Fitting a nanobody to the exposed strands of an ASCH domain

A surface built from β-strands poses a mixed chemical problem. Its exposed backbone groups need hydrogen-bond partners, while its nonpolar side chains lie beside charged ones that are costly to take out of water. The target here, an ASCH domain-containing protein from unclassified Chloroflexota, presents such a surface to a nanobody.

Target sequence: MAEAIVSPDGKLQITRHSIVYPTMGPKSVQGALKNLSTAPVSAEIVVEFYDEPGTPLGQSTGVFKDIAPGEIRLFDLWAERLPNMYEVESHKIISLRTIA

Starting nanobody sequence: QVQLVESGGGVVQPGRSLRLSCAASGSISSIQQMGWYRQAPGKQRELVASILTGGSFTNYADSVKGRFTISRDNSKNTMYLQMNSLKPEDTAVYYCYASTQIRIPEGRYEQYQYWGQGTQVTVSS

Backbone model:
């Protein structure tokens, strides 16, 4: 179970996130994003993927608009267009921020 | 374009059960997530339950955990909400929603949402 992450302005939280190994298709990071504030916010999540030794393989970015106060949104960010995407073994949420 | 059709709402006594259904049609191959929101008069809408189409990852509002269960029938593109032990505070219009994930330039993904018309659930003694 991955740790919770809070945006710098305190408005957004990723409450759960994990890498998933689907039978078909690219590996991905699935998780839950919550608006902690009292107003609608939009969010950007950046995930970085790594191979077994920990070498960065690339990033995926998700954009989530108009998240209502207290709303939880599920996300599924694919590891795509990586030259060695079959070597993905781990991930990190490297950015969570509010956007316009 | 995705179209969503809800069914299963109604009036029931406290402690009883209802099962809501949501059938999806249209551009359904792009659906990433389905779920239920509800809105009571004078309140903001709130997420009740949601499920990712590519896995078993689910989420529930704290107020419904242990009483409500979301599930999907992949062969019918239909999502269900089993609502047990209903309480008066569950009274609301329940909306089915689906979200799609669209790839946009530079390895980015944007999420779009589609909504059903809503179905009334009334729990009263």
């Amino acid at each position: 179970m991955a740790e919770a992450i809070v945006s710098p302005d305190g408005k957004l939280q990723i409450t759960r996130h994990s890498i998933v190994y689907p039978t078909m298709g690219p590996k991905s990071v699935q998780g839950a994003l919550k608006n902690l504030s009292t107003a609608p916010v939009s969010a950007e999540i950046v995930v970085e993927f790594y191979d077994e030794p920990g070498t960065p393989l690339g990033q995926s970015t998700g954009v989530f608009k108009d998240i209502a106060p207290g709303e939880i949104r599920l996300f599924d960010l694919w590891a795509e267009r990586l030259p060695n995407m079959y070597e993905v073994e781990s991930h990190k949420i490297i950015s969570l921020r509010t956007i316009a | 374009q995705v179209q969503l059709v809800e069914s299963g709402g109604g009036v029931v006594q406290p402690g009883r059960s209802l099962r809501l259904s949501c059938a999806a049609s249209g551009s359904i191959s792009s659906i990433q997530q389905m779920g239920w929101y509800r809105q009571a008069p004078g309140k903001q809408r709130e997420l009740v339950a949601s499920i990712l189409t590519g896995g078993s990852f689910t989420n529930y509002a704290d107020s419904v955990k242990g009483r409500f269960t979301i599930s999907r029938d992949n062969s019918k593109n239909t999502m269900y909400l089993q609502m047990n032990s209903l309480k008066p505070e569950d009274t609301a219009v329940y909306y089915c929603y689906a979200s799609t994930q669209i790839r946009i330039p530079e390895g980015r993904y944007e999420q779009y949402q589609y909504w059903g018309q809503g179905t009334q659930v009334t729990v009263s003694s």

Each chain is numbered sequentially, without an antibody numbering scheme. All structures and binding effects described here come from computation rather than experiment. At the outset, the nanobody's CDR3 loop pairs with the backbone of target T61 and V63, while CDR1 and CDR2 gather around target L74. Each round edits the working design, the best nanobody so far.

Round 1 makes R103S+R108G in CDR3. R103 forms a salt bridge with target E80 near the like-charged R81, and R108 pairs with target E44 and rests on T61. The edits are predicted to be tolerated, and the working design stays as it is. Both salt bridges disappear, S103 grazes target R81, and the G108 backbone hydrogen-bonds to that arginine. This bond and reduced repulsion may offset the losses.

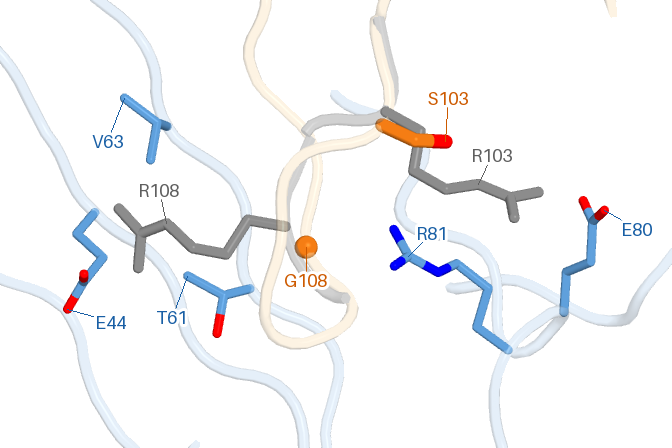
R103S+R108G is shown with old side chains in gray, new ones in orange, and target residues including E44, E80 and R81 in blue. Here and below, any dashes link polar atoms that lie close in one sampled model; the text counts only contacts that most of the models share.

Round 2 tries Y109H+E110H in CDR3. Y109 pairs with the backbone of target T61 and V63 and bonds to E80, while E110 contacts target V63 and forms a salt bridge with K65. The variant comes out behind in the prediction. It cannot be placed reliably on the target, so weakened strand and charge pairing is only a possible cause.

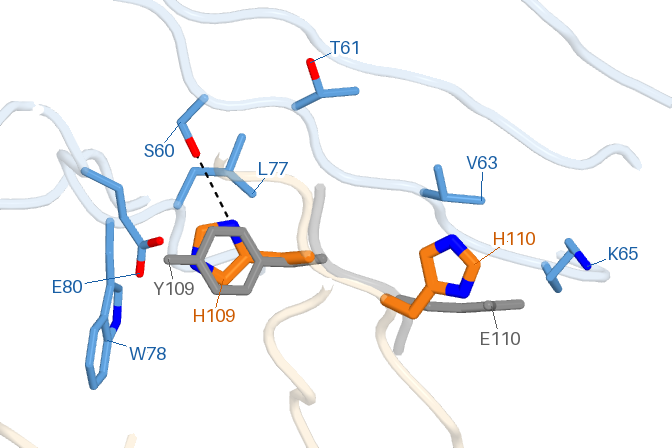
Y109H+E110H appears with target T61, V63, K65 and E80.

Round 3 introduces N59W in CDR2, where asparagine lies against target I72 and L74. The calculation strongly favors the edit, and it enters the working design. Tryptophan covers the same two residues, and its broad ring plausibly suits this nonpolar patch. Nanobody Y37 also gains a bond to the backbone of target I72, while nanobody L52 leaves target L74.

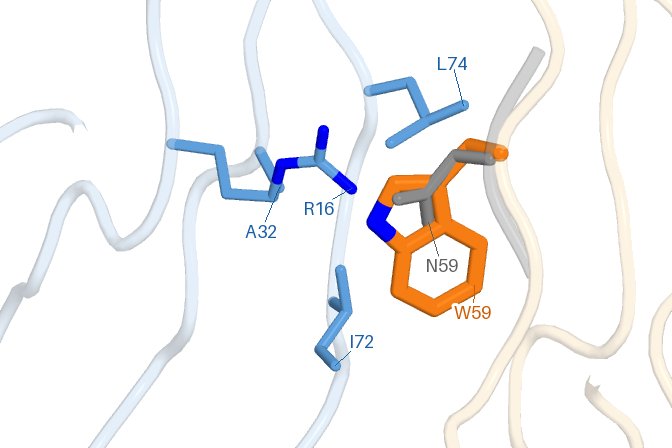
N59W is shown near target I72 and L74, with the old binder laid onto the new pose.

Round 4 combines Q32V+Q111F. Q32 in CDR1 only brushes target D76 and W78, whereas Q111 in CDR3 bonds to the backbone of target V63 and L74 and rests on F64. The variant is expected to be a much weaker binder. No dependable pose emerges, but phenylalanine cannot supply glutamine's side-chain hydrogen bond, which may contribute.

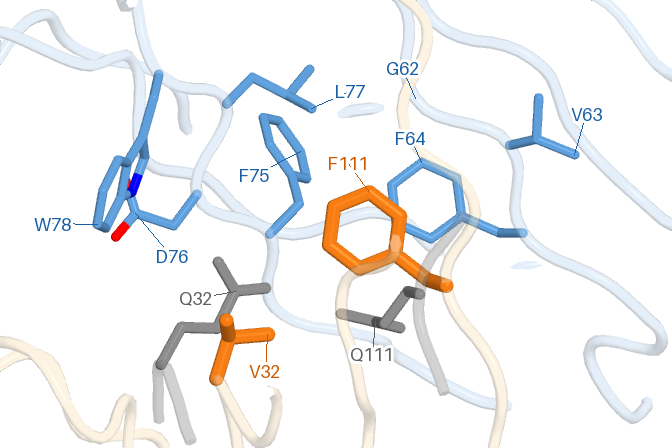
Q32V+Q111F appears with target V63, F64, D76 and W78.

In round 5, W59N+R108N replaces the tryptophan on target I72 and L74 and the arginine on target E44 and T61. The pair is predicted to be severely damaging, and its placement is uncertain. Undoing round 3 could explain the decline without any harm from R108N.

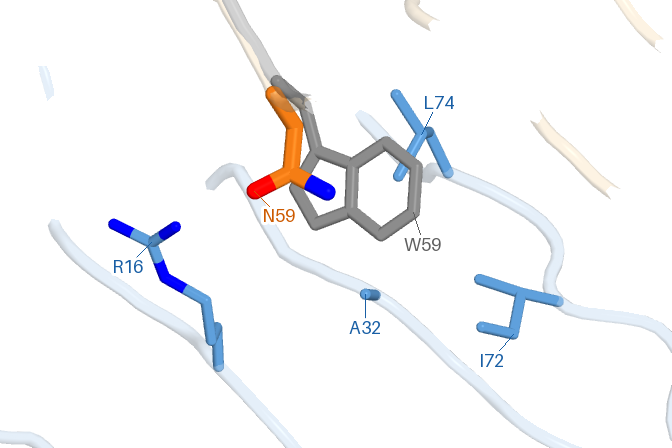
W59N is shown near target I72 and L74, with the variant laid onto the earlier design's pose.

Round 6 makes L52Q+F57P in CDR2, where both residues contact target Q30 and L52 also meets target D76. The calculation disfavors the pair. Both replacements make only glancing contact, and nanobody S50 loses target L74. Reduced nonpolar coverage is a likely cause, and proline may also strain the loop.

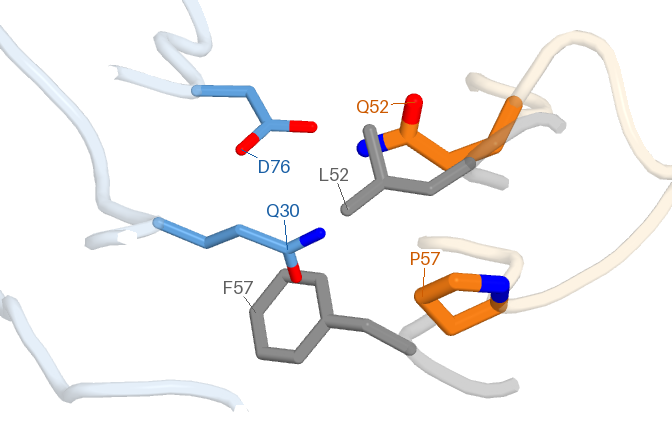
L52Q+F57P appears with target Q30 and D76.

Round 7 tests R108F+Q111S, replacing the arginine that pairs with target E44 and the glutamine that links target V63, F64 and L74. The variant falls far behind in the prediction and has no trustworthy pose. As in round 4, losing Q111 is a plausible cause, since serine has a shorter reach, but neither round isolates it.

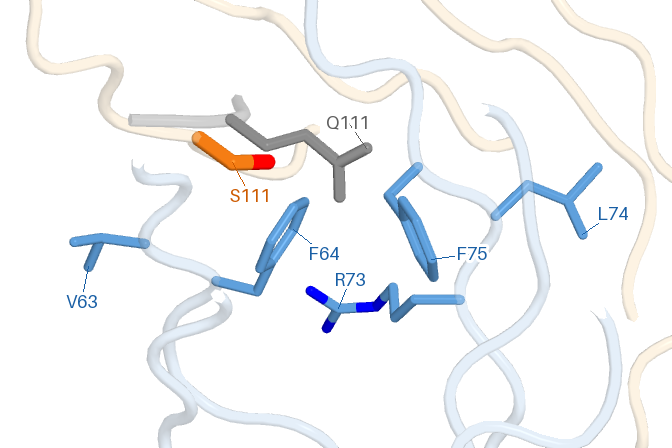
Q111S is shown with target V63, F64 and L74.

Round 8 introduces G54R+Q113F. G54 in CDR2 scarcely reaches target P22, and Q113 in CDR3 lies against target R73 and hydrogen-bonds to it. The result is expected to be a stronger binder and becomes the working design. R54 contacts target P22 and W78 and bonds to the backbone of P26, while F113 rests on target R73. Either the wider footprint or the pairing of a ring with a cation could explain the gain.

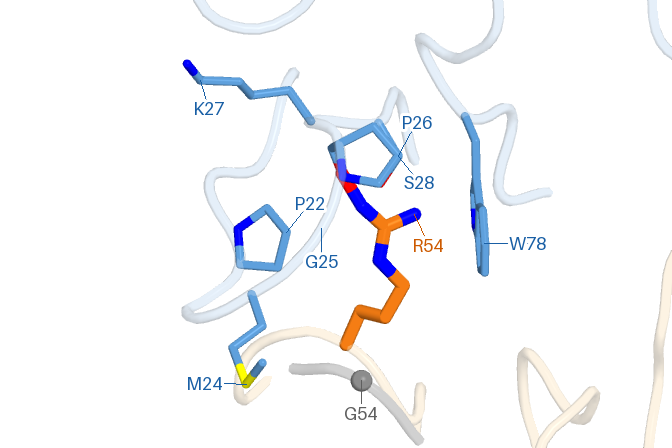
G54R appears with target P22, P26 and W78.

Round 9 makes Q33V+I104Y. Q33 in CDR1 touches target L74 and bonds to its backbone, and I104 in CDR3 lies on target V63. The edits are predicted to be damaging. V33 keeps the contact but not the bond, and Y104 finds no stable partner. These losses apparently outweigh a regained salt bridge between nanobody R103 and target E80.

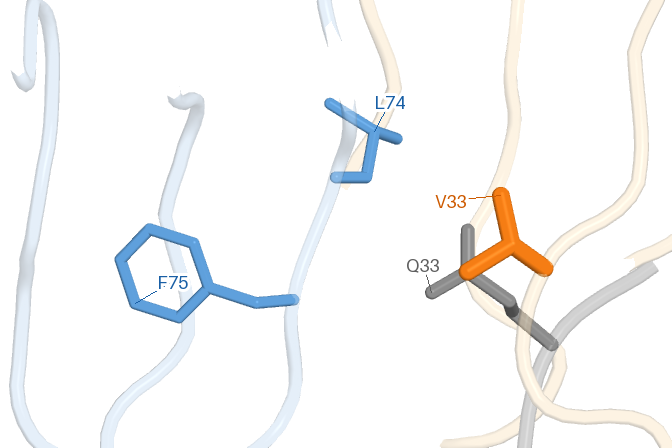
Q33V is shown with target L74 and F75.

Round 10 combines W59N+Q101M. W59 covers target I72 and L74, while Q101 in CDR3 only skims target D76, W78 and E80. The variant comes out ahead in the prediction, and both edits are carried forward. M101 settles against target F64, and N59 keeps both nonpolar contacts while bonding to the backbone of target I72. Nanobody L52 gains target F75, and nanobody E110 recovers a salt bridge to target K65 lost in round 8. The contrast with round 3 suggests that the preference at position 59 depends on context, or that methionine more than repays the loss of tryptophan.

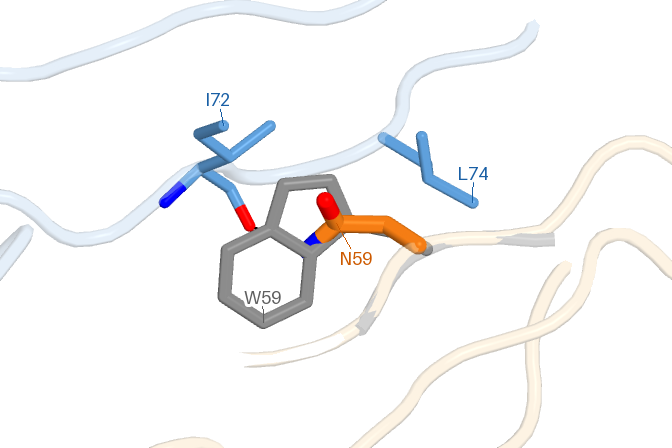
W59N appears with target I72 and L74, the old binder being laid onto the new pose.

Round 11 tries I104M+F113N, at residues resting on target V63 and R73 respectively. The calculation strongly disfavors it. M104 has no lasting contact, and N113 merely grazes target K65 and R73. CDR3 probably suffers from losing these supports, though their shares cannot be separated.

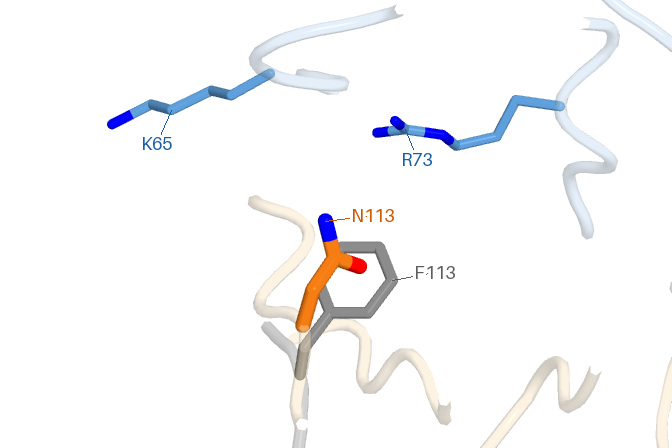
F113N is shown with target K65 and R73.

Round 12 makes S50Y+T58A in CDR2, where S50 lightly touches target L74 and the T58 backbone bonds to target R16. A much weaker binder is expected. Y50 presses on target L74, but A58 lacks the bond, and framework residues Y37 and L47 lose their packing against target E71. The bulky tyrosine may push this side of the nanobody out of place.

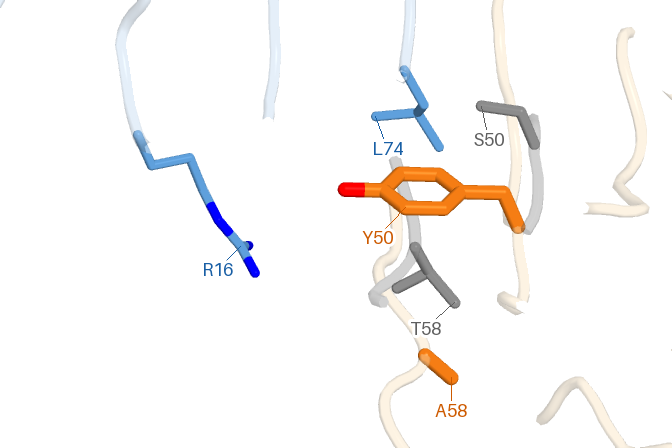
S50Y+T58A appears with target R16 and L74.

Round 13 tests I51P+R108S. I51 in CDR2 brushes target L74, and R108 engages target E44 and T61 near the like-charged R97. The variant comes out far behind in the prediction. S108 retains only target T61, P51 has no steady partner, and nanobody L52 and F57 each lose some contact. Because removing R108 is tolerated in round 1, distortion of CDR2 by proline seems the likelier cause.

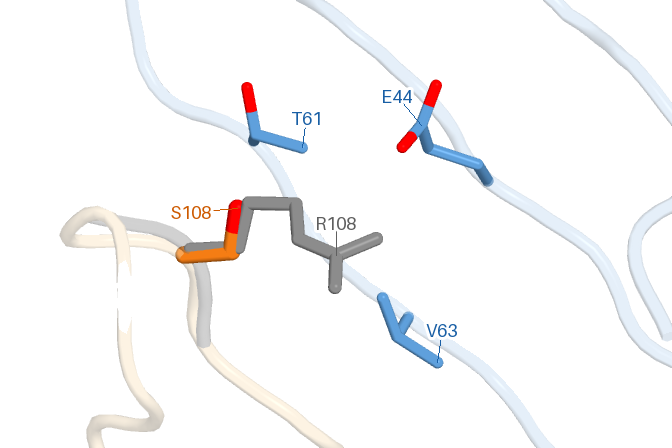
R108S is shown with target E44, T61 and V63.

Round 14 introduces L52N+F57Y. L52 now contacts target Q30, L74, F75 and D76, and F57 spans target R16, Q30, G31 and L74. The pair is predicted to be highly damaging. N52 hydrogen-bonds to target Q30 and Y57 keeps target R16 and Q30, but both leave L74, and nanobody N59 loses target I72. As in round 6, uncovering nonpolar surface appears costly.

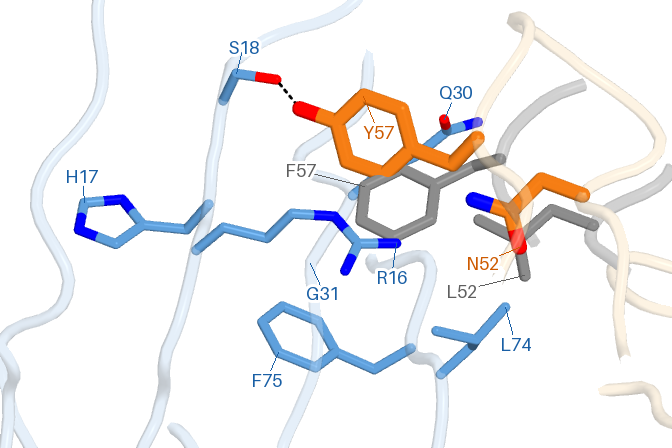
L52N+F57Y appears with target R16, Q30, L74 and F75.

Round 15 makes R54M+E110T. R54 now lies on target P22 and W78, bonds to P26, S28 and Q30, and forms a salt bridge with D76. E110 contacts target V63 and pairs with K65. The calculation disfavors the variant. M54 keeps only target P22 and Q30, T110 touches target V63 and bonds to its backbone, and nanobody F113 leaves target R73. Losing two complementary charges may be responsible.

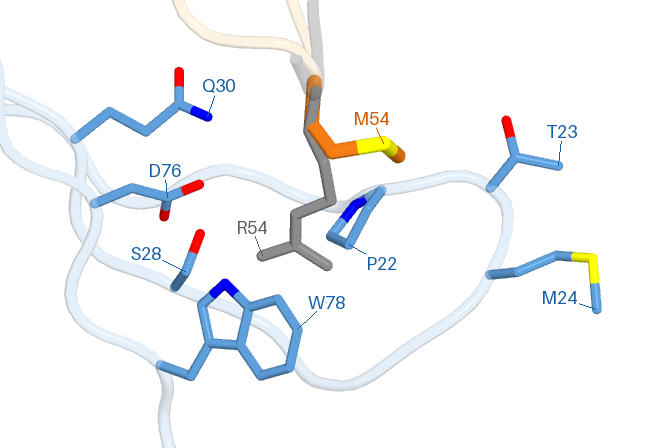
R54M is shown with target P22, S28, Q30 and D76.

Round 16 applies R54K alone to the same arginine, with its contacts from target P22 to D76 and W78. The prediction is essentially unchanged, and the working design keeps arginine. Lysine retains only the bond from its backbone to target Q30, so the contacts do not explain the result. Positive charge may suffice, or the arginine's network may contribute little.

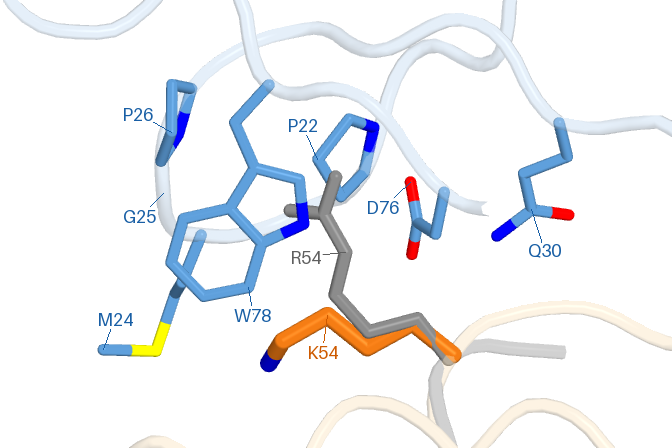
R54K appears with target P22, Q30, D76 and W78.

Round 17 tries R103I, at a CDR3 residue that now has no stable target contact. The edit is predicted to be tolerated but is not adopted. Isoleucine just brushes target R81, which, together with round 1, suggests a peripheral position.

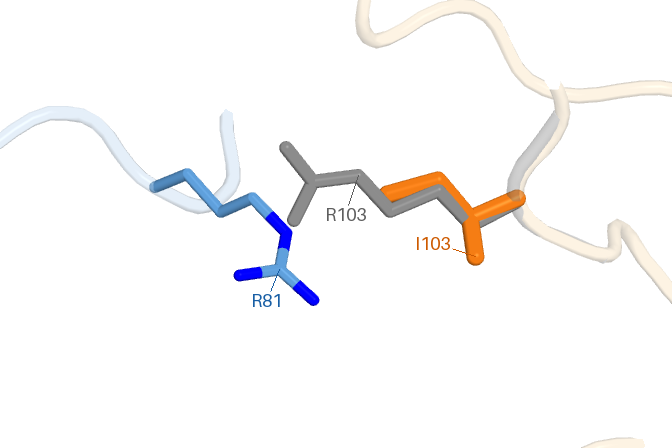
R103I is shown with target R81.

The best design overall is that of round 10, which differs from the start by G54R+Q101M+Q113F. It is expected to be a much stronger binder than the starting nanobody, and its interface is modelled with confidence.

Final nanobody sequence: QVQLVESGGGVVQPGRSLRLSCAASGSISSIQQMGWYRQAPGKQRELVASILTRGSFTNYADSVKGRFTISRDNSKNTMYLQMNSLKPEDTAVYYCYASTMIRIPEGRYEQYFYWGQGTQVTVSS

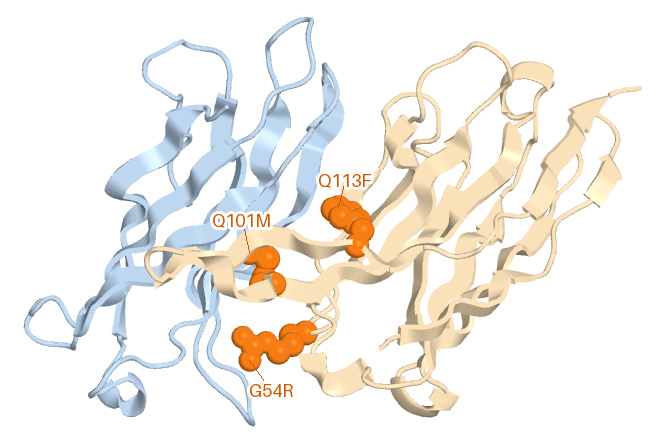
The final complex is shown with the target in pale blue, the binder in pale orange, and side chains that differ from the start as orange spheres.

Against this target, the predictions favor nonpolar cover combined with hydrogen bonds to exposed backbone. Nanobody L52 and F57 cover target L74, while M101, I104 and the aromatic F113 meet target F64, V63 and R73 respectively. Glutamines at nanobody positions 33 and 111 supply polar bonds, the backbone of positions 109 and 111 pairs with the target strand, and an acid at 110 complements target K65. Nanobody position 54 accepts either arginine or lysine, position 59 takes tryptophan or asparagine depending on the accompanying edits, and position 103 is permissive. The calculations disfavor variants with proline in CDR2, bulk at 50, small polar side chains at 52 or 113, or replacements at 33, 104, 110 or 111, although each of these cautions rests on paired edits.